A binder for this site faces a mixed chemical problem: it must cover aromatic and other greasy side chains while finding partners for the charged and polar groups around them. The target is a glycosyl transferase family 28 C-terminal domain-containing protein from Bacillales, and the binder is a nanobody. All structures and binding effects here are computed predictions, with no experimental measurements behind them.

Target: MIFAIVGTQRFPFNRMFELIDEAIDAGIIVEEVVAQSGYTEYQPRNFTVIPFLTQEEMNEYVERSRCIISHAGVGSITNSLERGKPVIVIPRRKEWGEHVDDHQLEISKVFQENGYVAVAESQAELQKLIPCIEELTFQPYVRKQSDLISSIKNYVNSL

Starting nanobody: EVQLVESGGGLVQPGGSLTLSCAASGFTVSIDVMAWYRQAPGKKRELVAGIFDRGNTAYADSVKGRFTISRDNAKNSVYLQMNSLRAEDTAVYYCAAFVYYDDDSYSAAPYWGQGTLVTVSS

The two are predicted to dock like this:
């Protein structure tokens, strides 16, 4: 299965679910998809949404999944990587009303440049990644408090 | 200090009704989701119903059409109207509050009440 995570921000992330529906319609995704939806109002045609989950429930869905499609939240990314799951990141954008700013682009860039995740910002990119995501080589995620997480926190605080 | 206090549990006959109440206090920010969970002996805790601050709701399939969740944001209170009660509804019912603080959230651990017992028996 695939598990999708929009995070808990009070902004809808309809675009992620639209991209997933399109990938299912195109026959790129043929397996079960479950999504944590939060404040997202879009009602998908092809998959199940769960409006809110406990951390234990989130962990169970991550463990069952072959890959995770996630917004660029550090918590969602790192919890998935720690469980050995490949992650496709779709950053929230200010221009689409998905967040107050574009800081998720910078989070996505940092994780991608370090080789931890794949990033998809379009239909074409997502549909290319999904069939081959398990065959891609990613760097092992090692939590270093003084390195990556500290750099992200410092960058976000400087905006 | 944050508190969730449940009330309204008790003994009721099959086909009967109860209203559960939960009052939240000590929260300095808005509560995003207020929910009811239940746990029967020897079973894991399960969602019964939830309601967002915007008023949208979610129900477990086993309670749809019988239970109604409602929320009073001014009182920071959530209510569960339980109708057409069955023996299988017997459980401890827990109030839960989900507060979403920041972008770093994978999921917020909810705040829990102490629970109120509902017994459905002849």
């Amino acid at each position: 299965m695939i598990f999708a995570i929009v995070g808990t921000q009070r902004f809808p992330f309809n675009r992620m679910f639209e991209l997933i529906d399109e990938a299912i319609d195109a026959g790129i995704i043929v397996e079960e998809v479950v999504a944590q939806s939060g404040y997202t109002e879009y009602q998908p045609r092809n998959f199940t949404v769960i409006p809110f989950l406990t951390q234990e429930e989130m962990n169970e869905y991550v463990e069952r999944s072959r890959c995770i499609i996630s917004h660029a939240g550090v918590g969602s990314i790192t919890n998935s990587l720690e469980r050995g799951k490949p992650v496709i990141v779709i950053p929230r954008r200010k221009e689409w009303g998905e967040h107050v700013d574009d800081h998720q682009l910078e989070i996505s860039k940092v994780f991608q440049e370090n080789g931890y995740v794949a990033v998809a910002e379009s239909q074409a990119e997502l549909q290319k990644l999904i069939p081959c995501i398990e065959e891609l080589t990613f760097q092992p995620y090692v939590r270093k408090q003084s390195d990556l997480i500290s750099s992200i926190k410092n960058y976000v605080n400087s905006l | 200090e944050v508190q969730l206090v449940e009330s309204g549990g008790g003994l009721v006959q099959p086909g009967g009704s109860l209203t559960l109440s939960c009052a939240a206090s000590g929260f300095t920010v808005s509560i995003d989701v207020m929910a009811w969970y239940r746990q029967a002996p020897g079973k894991k805790r399960e969602l019964v119903a939830g309601i967002f601050d915007r008023g949208n709701t979610a129900y477990a399939d086993s309670v749809k059409g019988r239970f109604t969740i409602s929320r009073d944001n001014a009182k920071n209170s959530v209510y569960l109207q339980m109708n057409s009660l069955r023996a299988e509804d017997t459980a401890v019912y827990y109030c839960a509050a989900f507060v979403y603080y920041d972008d770093d959230s994978y999921s917020a651990a909810p705040y829990w009440g102490q629970g109120t017992l509902v017994t459905v028996s002849s």

Numbering runs sequentially along each chain, without an antibody scheme. Each round swaps residues in the nanobody and compares the result with the reference, the best design so far.

## Round 1: Val33

Q: In the binding loop CDR1, Val33 rests against target Phe52. Is changing valine 33 to leucine predicted to strengthen binding?

A: No, predicted binding is far weaker, and no reliable complex emerges. The longer side chain may not fit beside the ring.

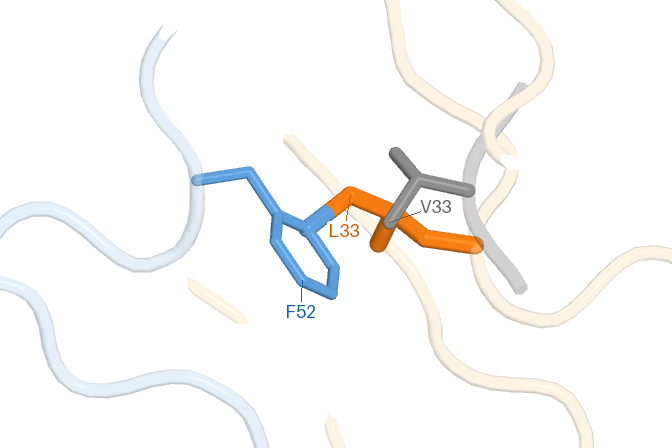
Valine 33 to leucine beside target Phe52, with the old side chain gray, the new one orange and the target blue. Only one of the repeated predictions is pictured each time, with dashes for its possible hydrogen bonds; the discussion ignores those that don't recur across predictions.

## Round 2: Asp32

Q: Asp32 forms a salt bridge with target Arg10, and touches and hydrogen-bonds to target Tyr39. Might changing aspartate 32 to glycine be expected to weaken binding?

A: Yes, much poorer binding is expected, with no convincing placement. Glycine has no side chain to supply those interactions, which probably explains the loss.

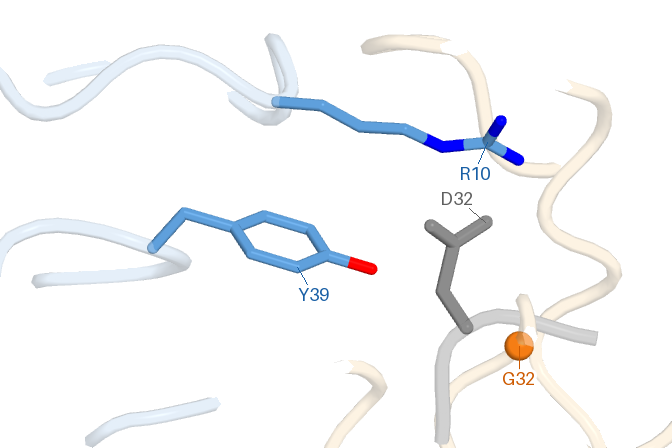
Aspartate 32 to glycine, overlaid on the reference pose with target Arg10 and Tyr39.

## Round 3: Phe52 and Asp53

Q: In CDR2, nanobody Phe52 lies against target Gly38, Tyr39, Pro51 and Phe52, while Asp53 hydrogen-bonds to that tyrosine. Are phenylalanine 52 to leucine and aspartate 53 to serine tolerated together?

A: No, predicted affinity falls sharply, and the binding mode becomes uncertain. Losing the ring, the carboxylate or both could be responsible.

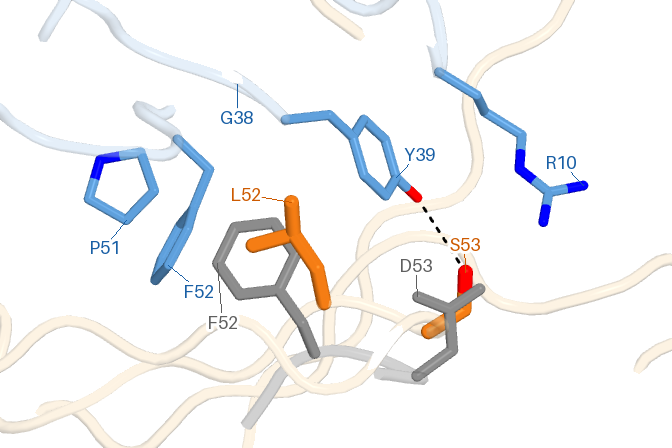
Phenylalanine 52 to leucine and aspartate 53 to serine, near target Arg10, Tyr39, Pro51 and Phe52.

## Round 4: Asp32 and Asp53

Q: Both aspartates hydrogen-bond to target Tyr39, and Asp32 pairs with target Arg10. Tighter or looser after aspartate 32 to leucine and aspartate 53 to tyrosine?

A: Far looser, by prediction, with no dependable pose. Removing two negative charges near an arginine is a plausible cause, as is the added bulk.

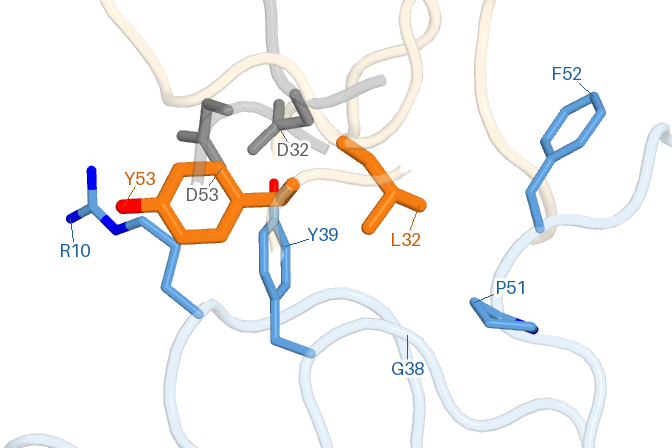
Aspartate 32 to leucine and aspartate 53 to tyrosine, near target Arg10, Tyr39, Pro51 and Phe52.

## Round 5: Tyr106

Q: In CDR3, Tyr106 touches target Gln55, Met58, Val62, Gly75, Ser76 and Asn79, and hydrogen-bonds to the target at Met58 and Asn59. Is tyrosine 106 to glutamine predicted to strengthen binding?

A: Yes, modelled binding is stronger, and this variant becomes the reference. Gln106 retains only the contact with target Met58, while the backbone of nanobody Tyr100 gains a hydrogen bond to target Arg10. The contacts alone hardly explain the improvement; perhaps the smaller residue lets the loop settle better.

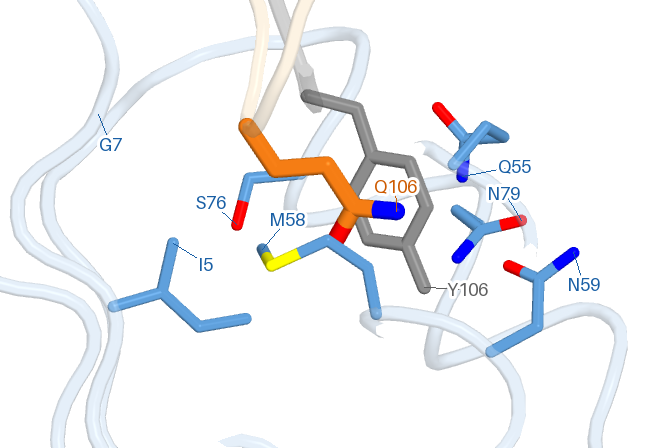
Tyrosine 106 to glutamine among target Gln55, Met58, Asn59, Ser76 and Asn79.

## Round 6: Asp103

Q: Asp103 hydrogen-bonds to target His99. Might aspartate 103 to leucine be expected to weaken binding?

A: Yes, a large loss is expected. Leucine only grazes target Gln9, and the bond from nanobody Tyr100 to target Arg10 disappears. A greasy side chain seems ill suited to this polar spot.

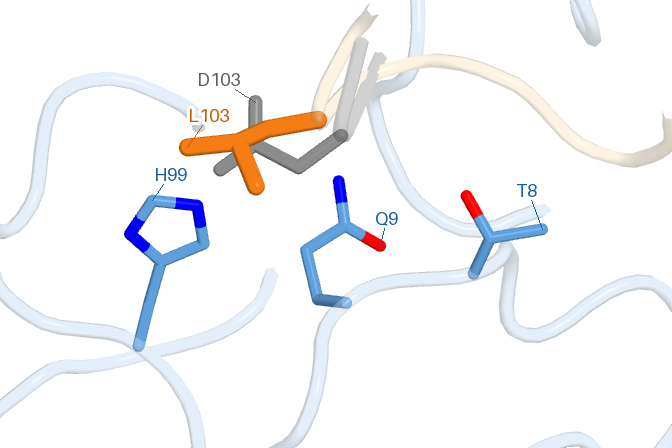
Aspartate 103 to leucine with target Thr8, Gln9 and His99.

## Round 7: Arg54 and Phe98

Q: Arg54 hydrogen-bonds to the backbone of target Arg10 and leans on target Tyr39; Phe98 covers target Phe52, Leu53 and Thr54. Are arginine 54 to aspartate and phenylalanine 98 to glutamate tolerated?

A: No, predicted affinity drops steeply, leaving no trustworthy complex. Burying a charge where a ring sat is probably costly, though either swap could contribute.

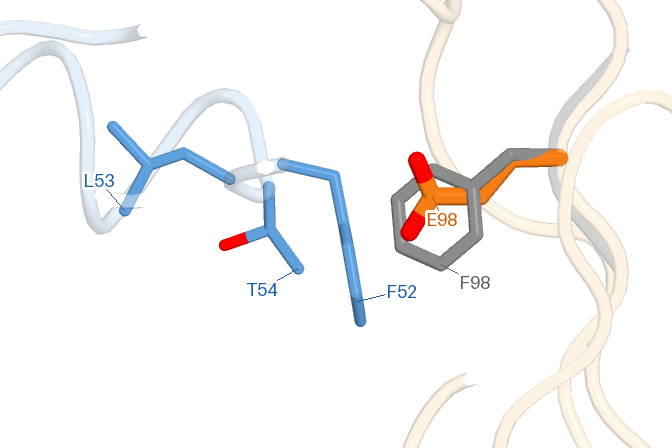
Phenylalanine 98 to glutamate, overlaid on the reference pose with target Phe52, Leu53 and Thr54.

## Round 8: Ser105 and Pro110

Q: Ser105 just brushes target Thr8, and Pro110 sits against target Thr54. Tighter or looser after serine 105 to proline and proline 110 to glutamate?

A: Tighter, by prediction, and both swaps join Gln106 in the reference. Pro105 nestles among target Ile5, Gly7, Thr8, Gln36 and Met58. Glu110 touches target Thr54 and Gln55, hydrogen-bonding to the latter's backbone. Proline may fill a hollow and stiffen the loop while glutamate adds a polar anchor, but their shares cannot be separated.

Elsewhere, nanobody Asp53 gains a salt bridge to target Arg10, and nanobody Arg54 now meets that arginine. The nanobody loses its Asp32 hydrogen bond to target Tyr39 and its Tyr100 contacts with target Arg10 and Tyr39.

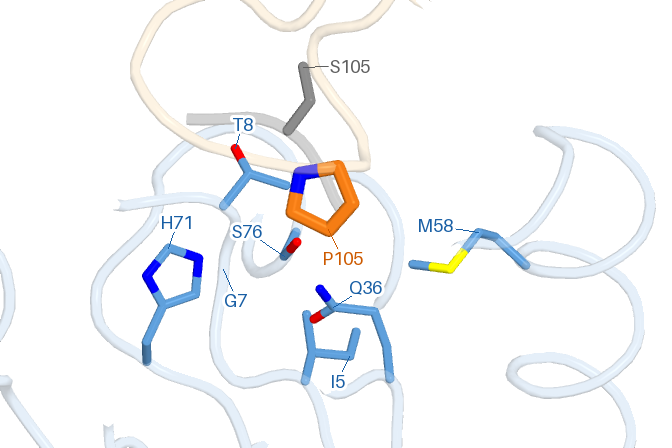
Serine 105 to proline, with the old binder overlaid on the new pose near target Ile5, Gly7, Thr8, Gln36 and Met58.

## Round 9: Asp103

Q: Asp103 now hydrogen-bonds through its backbone to target Thr8 and touches target Gln9. In this setting, is aspartate 103 to leucine predicted to strengthen binding?

A: No, predicted binding is again far weaker, this time without a credible pose. The site's apparent dislike of leucine persists in the altered loop.

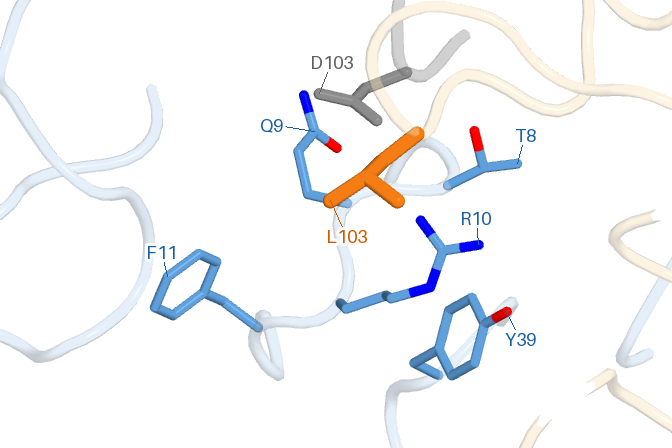
Aspartate 103 to leucine, overlaid on the reference pose near target Thr8, Gln9 and Arg10.

## Round 10: Val33

Q: Val33 still rests on target Phe52. Might valine 33 to methionine be expected to weaken binding?

A: Yes, poorer binding is expected, although methionine reaches the same ring. Together with the leucine result, this suggests a space best suited to a compact side chain.

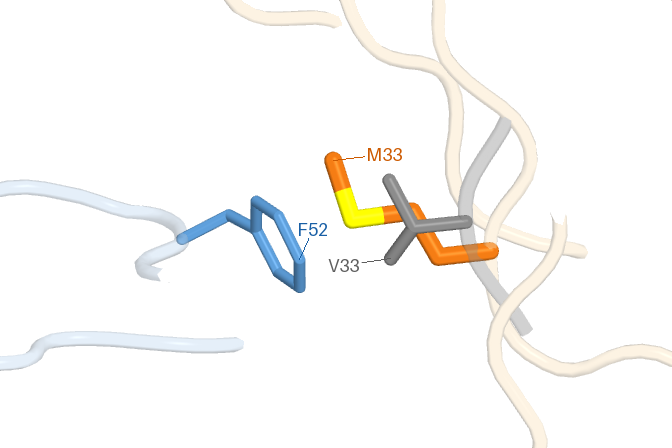
Valine 33 to methionine beside target Phe52.

## Round 11: Asn56 and Asp103

Q: Asn56 hydrogen-bonds to target Glu41, and Asp103 engages target Thr8 and Gln9. Are asparagine 56 to phenylalanine and aspartate 103 to glutamate tolerated?

A: Yes, predicted affinity is about unchanged, so the reference stays. Phe56 trades the hydrogen bond for contact with target Pro51. Glu103 keeps the existing contacts and adds a hydrogen bond to target His99. The swaps may each be neutral, or may cancel.

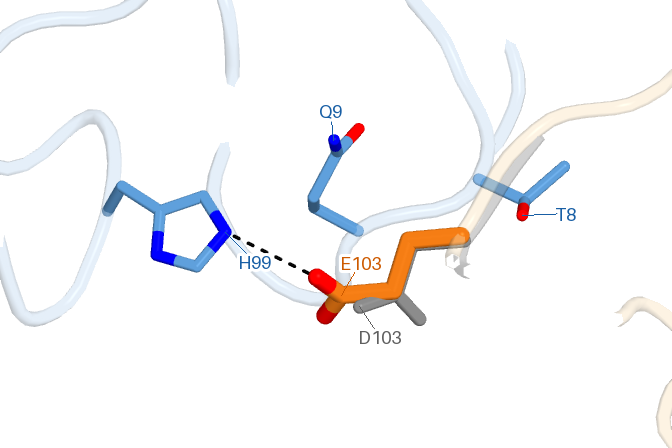
Aspartate 103 to glutamate with target Thr8, Gln9 and His99.

## Round 12: Arg54

Q: Arg54 lies against target Tyr39 and Arg10, bringing two positive charges close. Tighter or looser after arginine 54 to aspartate?

A: Looser, by prediction, despite relieving that pairing. Asp54 touches only target Tyr39. Nanobody Asn56 loses its bond to target Glu41, though nanobody Asp104 gains one to the backbone of target Gly75. Arginine's long reach may be worth more than the repulsion costs.

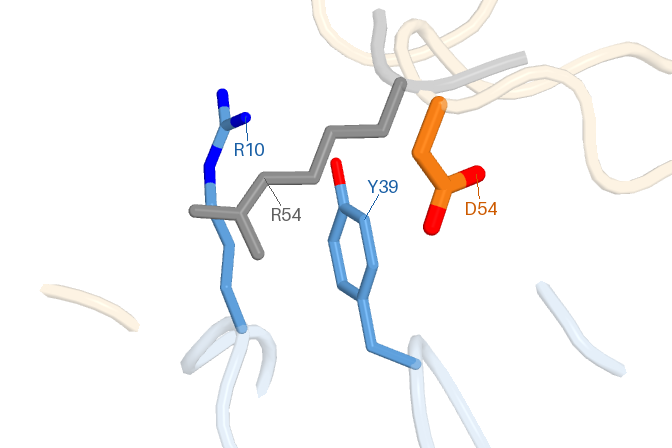
Arginine 54 to aspartate with target Arg10 and Tyr39.

## Round 13: Arg54

Q: Starting from the same contacts with target Arg10 and Tyr39, is arginine 54 to tryptophan predicted to strengthen binding?

A: No, modelled binding is weaker. Tryptophan touches both residues, so the contacts do not explain the loss. Arginine's combination of length and flexibility may matter.

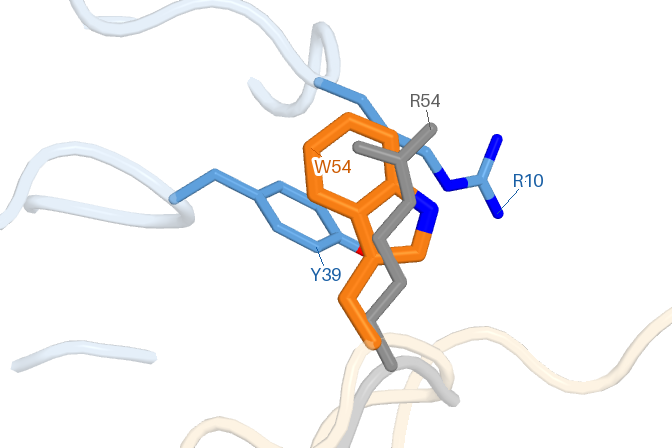
Arginine 54 to tryptophan with target Arg10 and Tyr39.

## Round 14: Pro105

Q: Pro105 sits among target Ile5, Gly7, Thr8, Gln36 and Met58. Might proline 105 to lysine be expected to weaken binding?

A: Yes, poorer binding is expected. Lysine finds no lasting partner, and the round 8 shifts around target Arg10 and Tyr39 reverse. Since nanobody Glu110 remains, proline itself probably supports that arrangement.

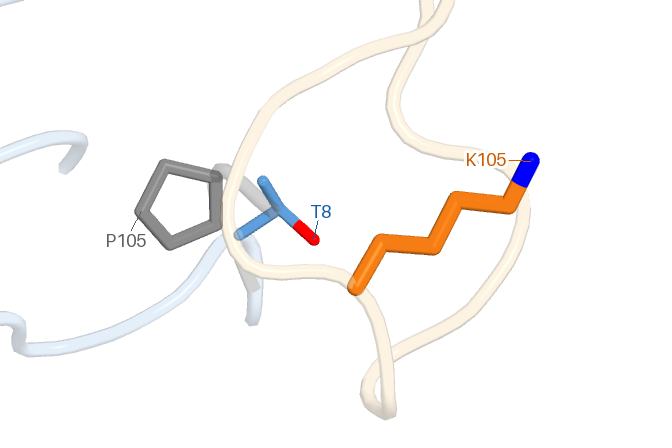
Proline 105 to lysine near target Thr8, with the old binder overlaid on the new pose.

## Round 15: Asp103

Q: Asp103 holds target Thr8 through its backbone and touches target Gln9. Is aspartate 103 to serine tolerated?

A: Yes, predicted affinity is similar, and the reference stays. Serine preserves those contacts and adds a backbone hydrogen bond to target Gln9. Polarity seems to matter more here than charge.

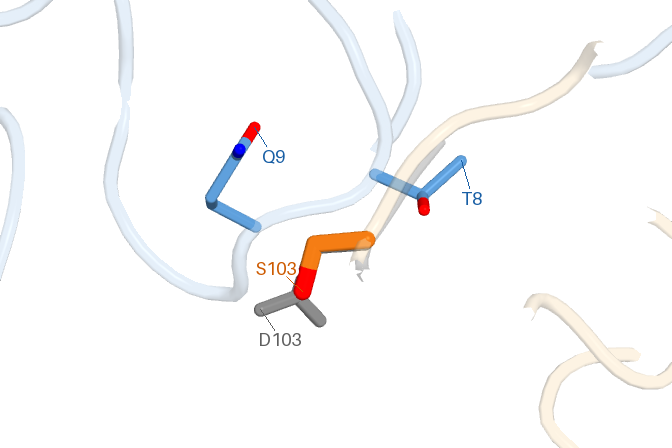
Aspartate 103 to serine with target Thr8 and Gln9.

## Round 16: Asn56 and Phe98

Q: Asn56 bonds to target Glu41, and Phe98 covers target Phe52 and Thr54. Tighter or looser after asparagine 56 to histidine and phenylalanine 98 to tyrosine?

A: Looser, by prediction. His56 touches target Tyr39 instead, while Tyr98 meets target Phe52 and Leu53. The lost hydrogen bond or the added hydroxyl could be to blame.

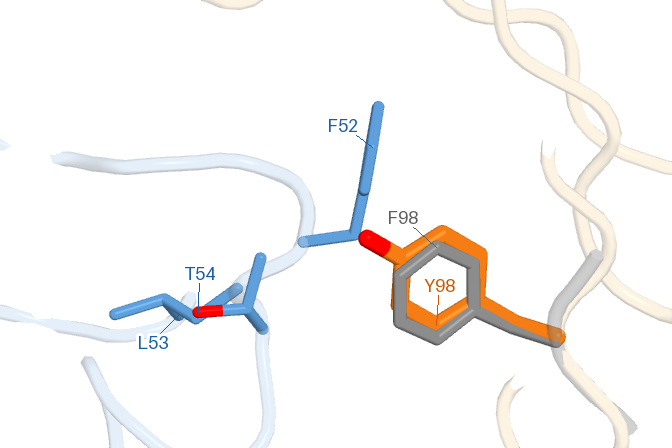
Phenylalanine 98 to tyrosine with target Phe52, Leu53 and Thr54.

## What the predictions favor

The best design is the round 8 variant, carrying Pro105, Gln106 and Glu110. It is predicted to bind far better than the start, with a confidently modelled interface.

Final nanobody: EVQLVESGGGLVQPGGSLTLSCAASGFTVSIDVMAWYRQAPGKKRELVAGIFDRGNTAYADSVKGRFTISRDNAKNSVYLQMNSLRAEDTAVYYCAAFVYYDDDPQSAAEYWGQGTLVTVSS

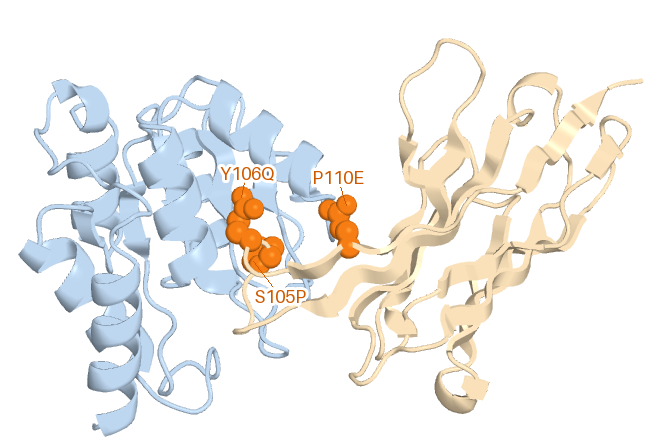
The final complex, with the target pale blue, the nanobody pale orange and side chains that differ from the start as orange spheres.

The predictions favor a close hydrophobic fit around target Phe52, including a compact valine at nanobody position 33. They also favor keeping the nanobody's Phe52 and Phe98, although those change only in paired swaps. Around target Arg10 and Tyr39, the preferred nanobody residues are an acidic Asp32 and a long Arg54, with Asp53 supported by paired swaps alone.

In CDR3, they favor a polar residue at 103, proline at 105, glutamine over tyrosine at 106 and, alongside that proline, glutamate at 110. The changes to avoid are longer side chains at 33, glycine at 32, aspartate or tryptophan at 54, leucine at 103 and lysine at 105.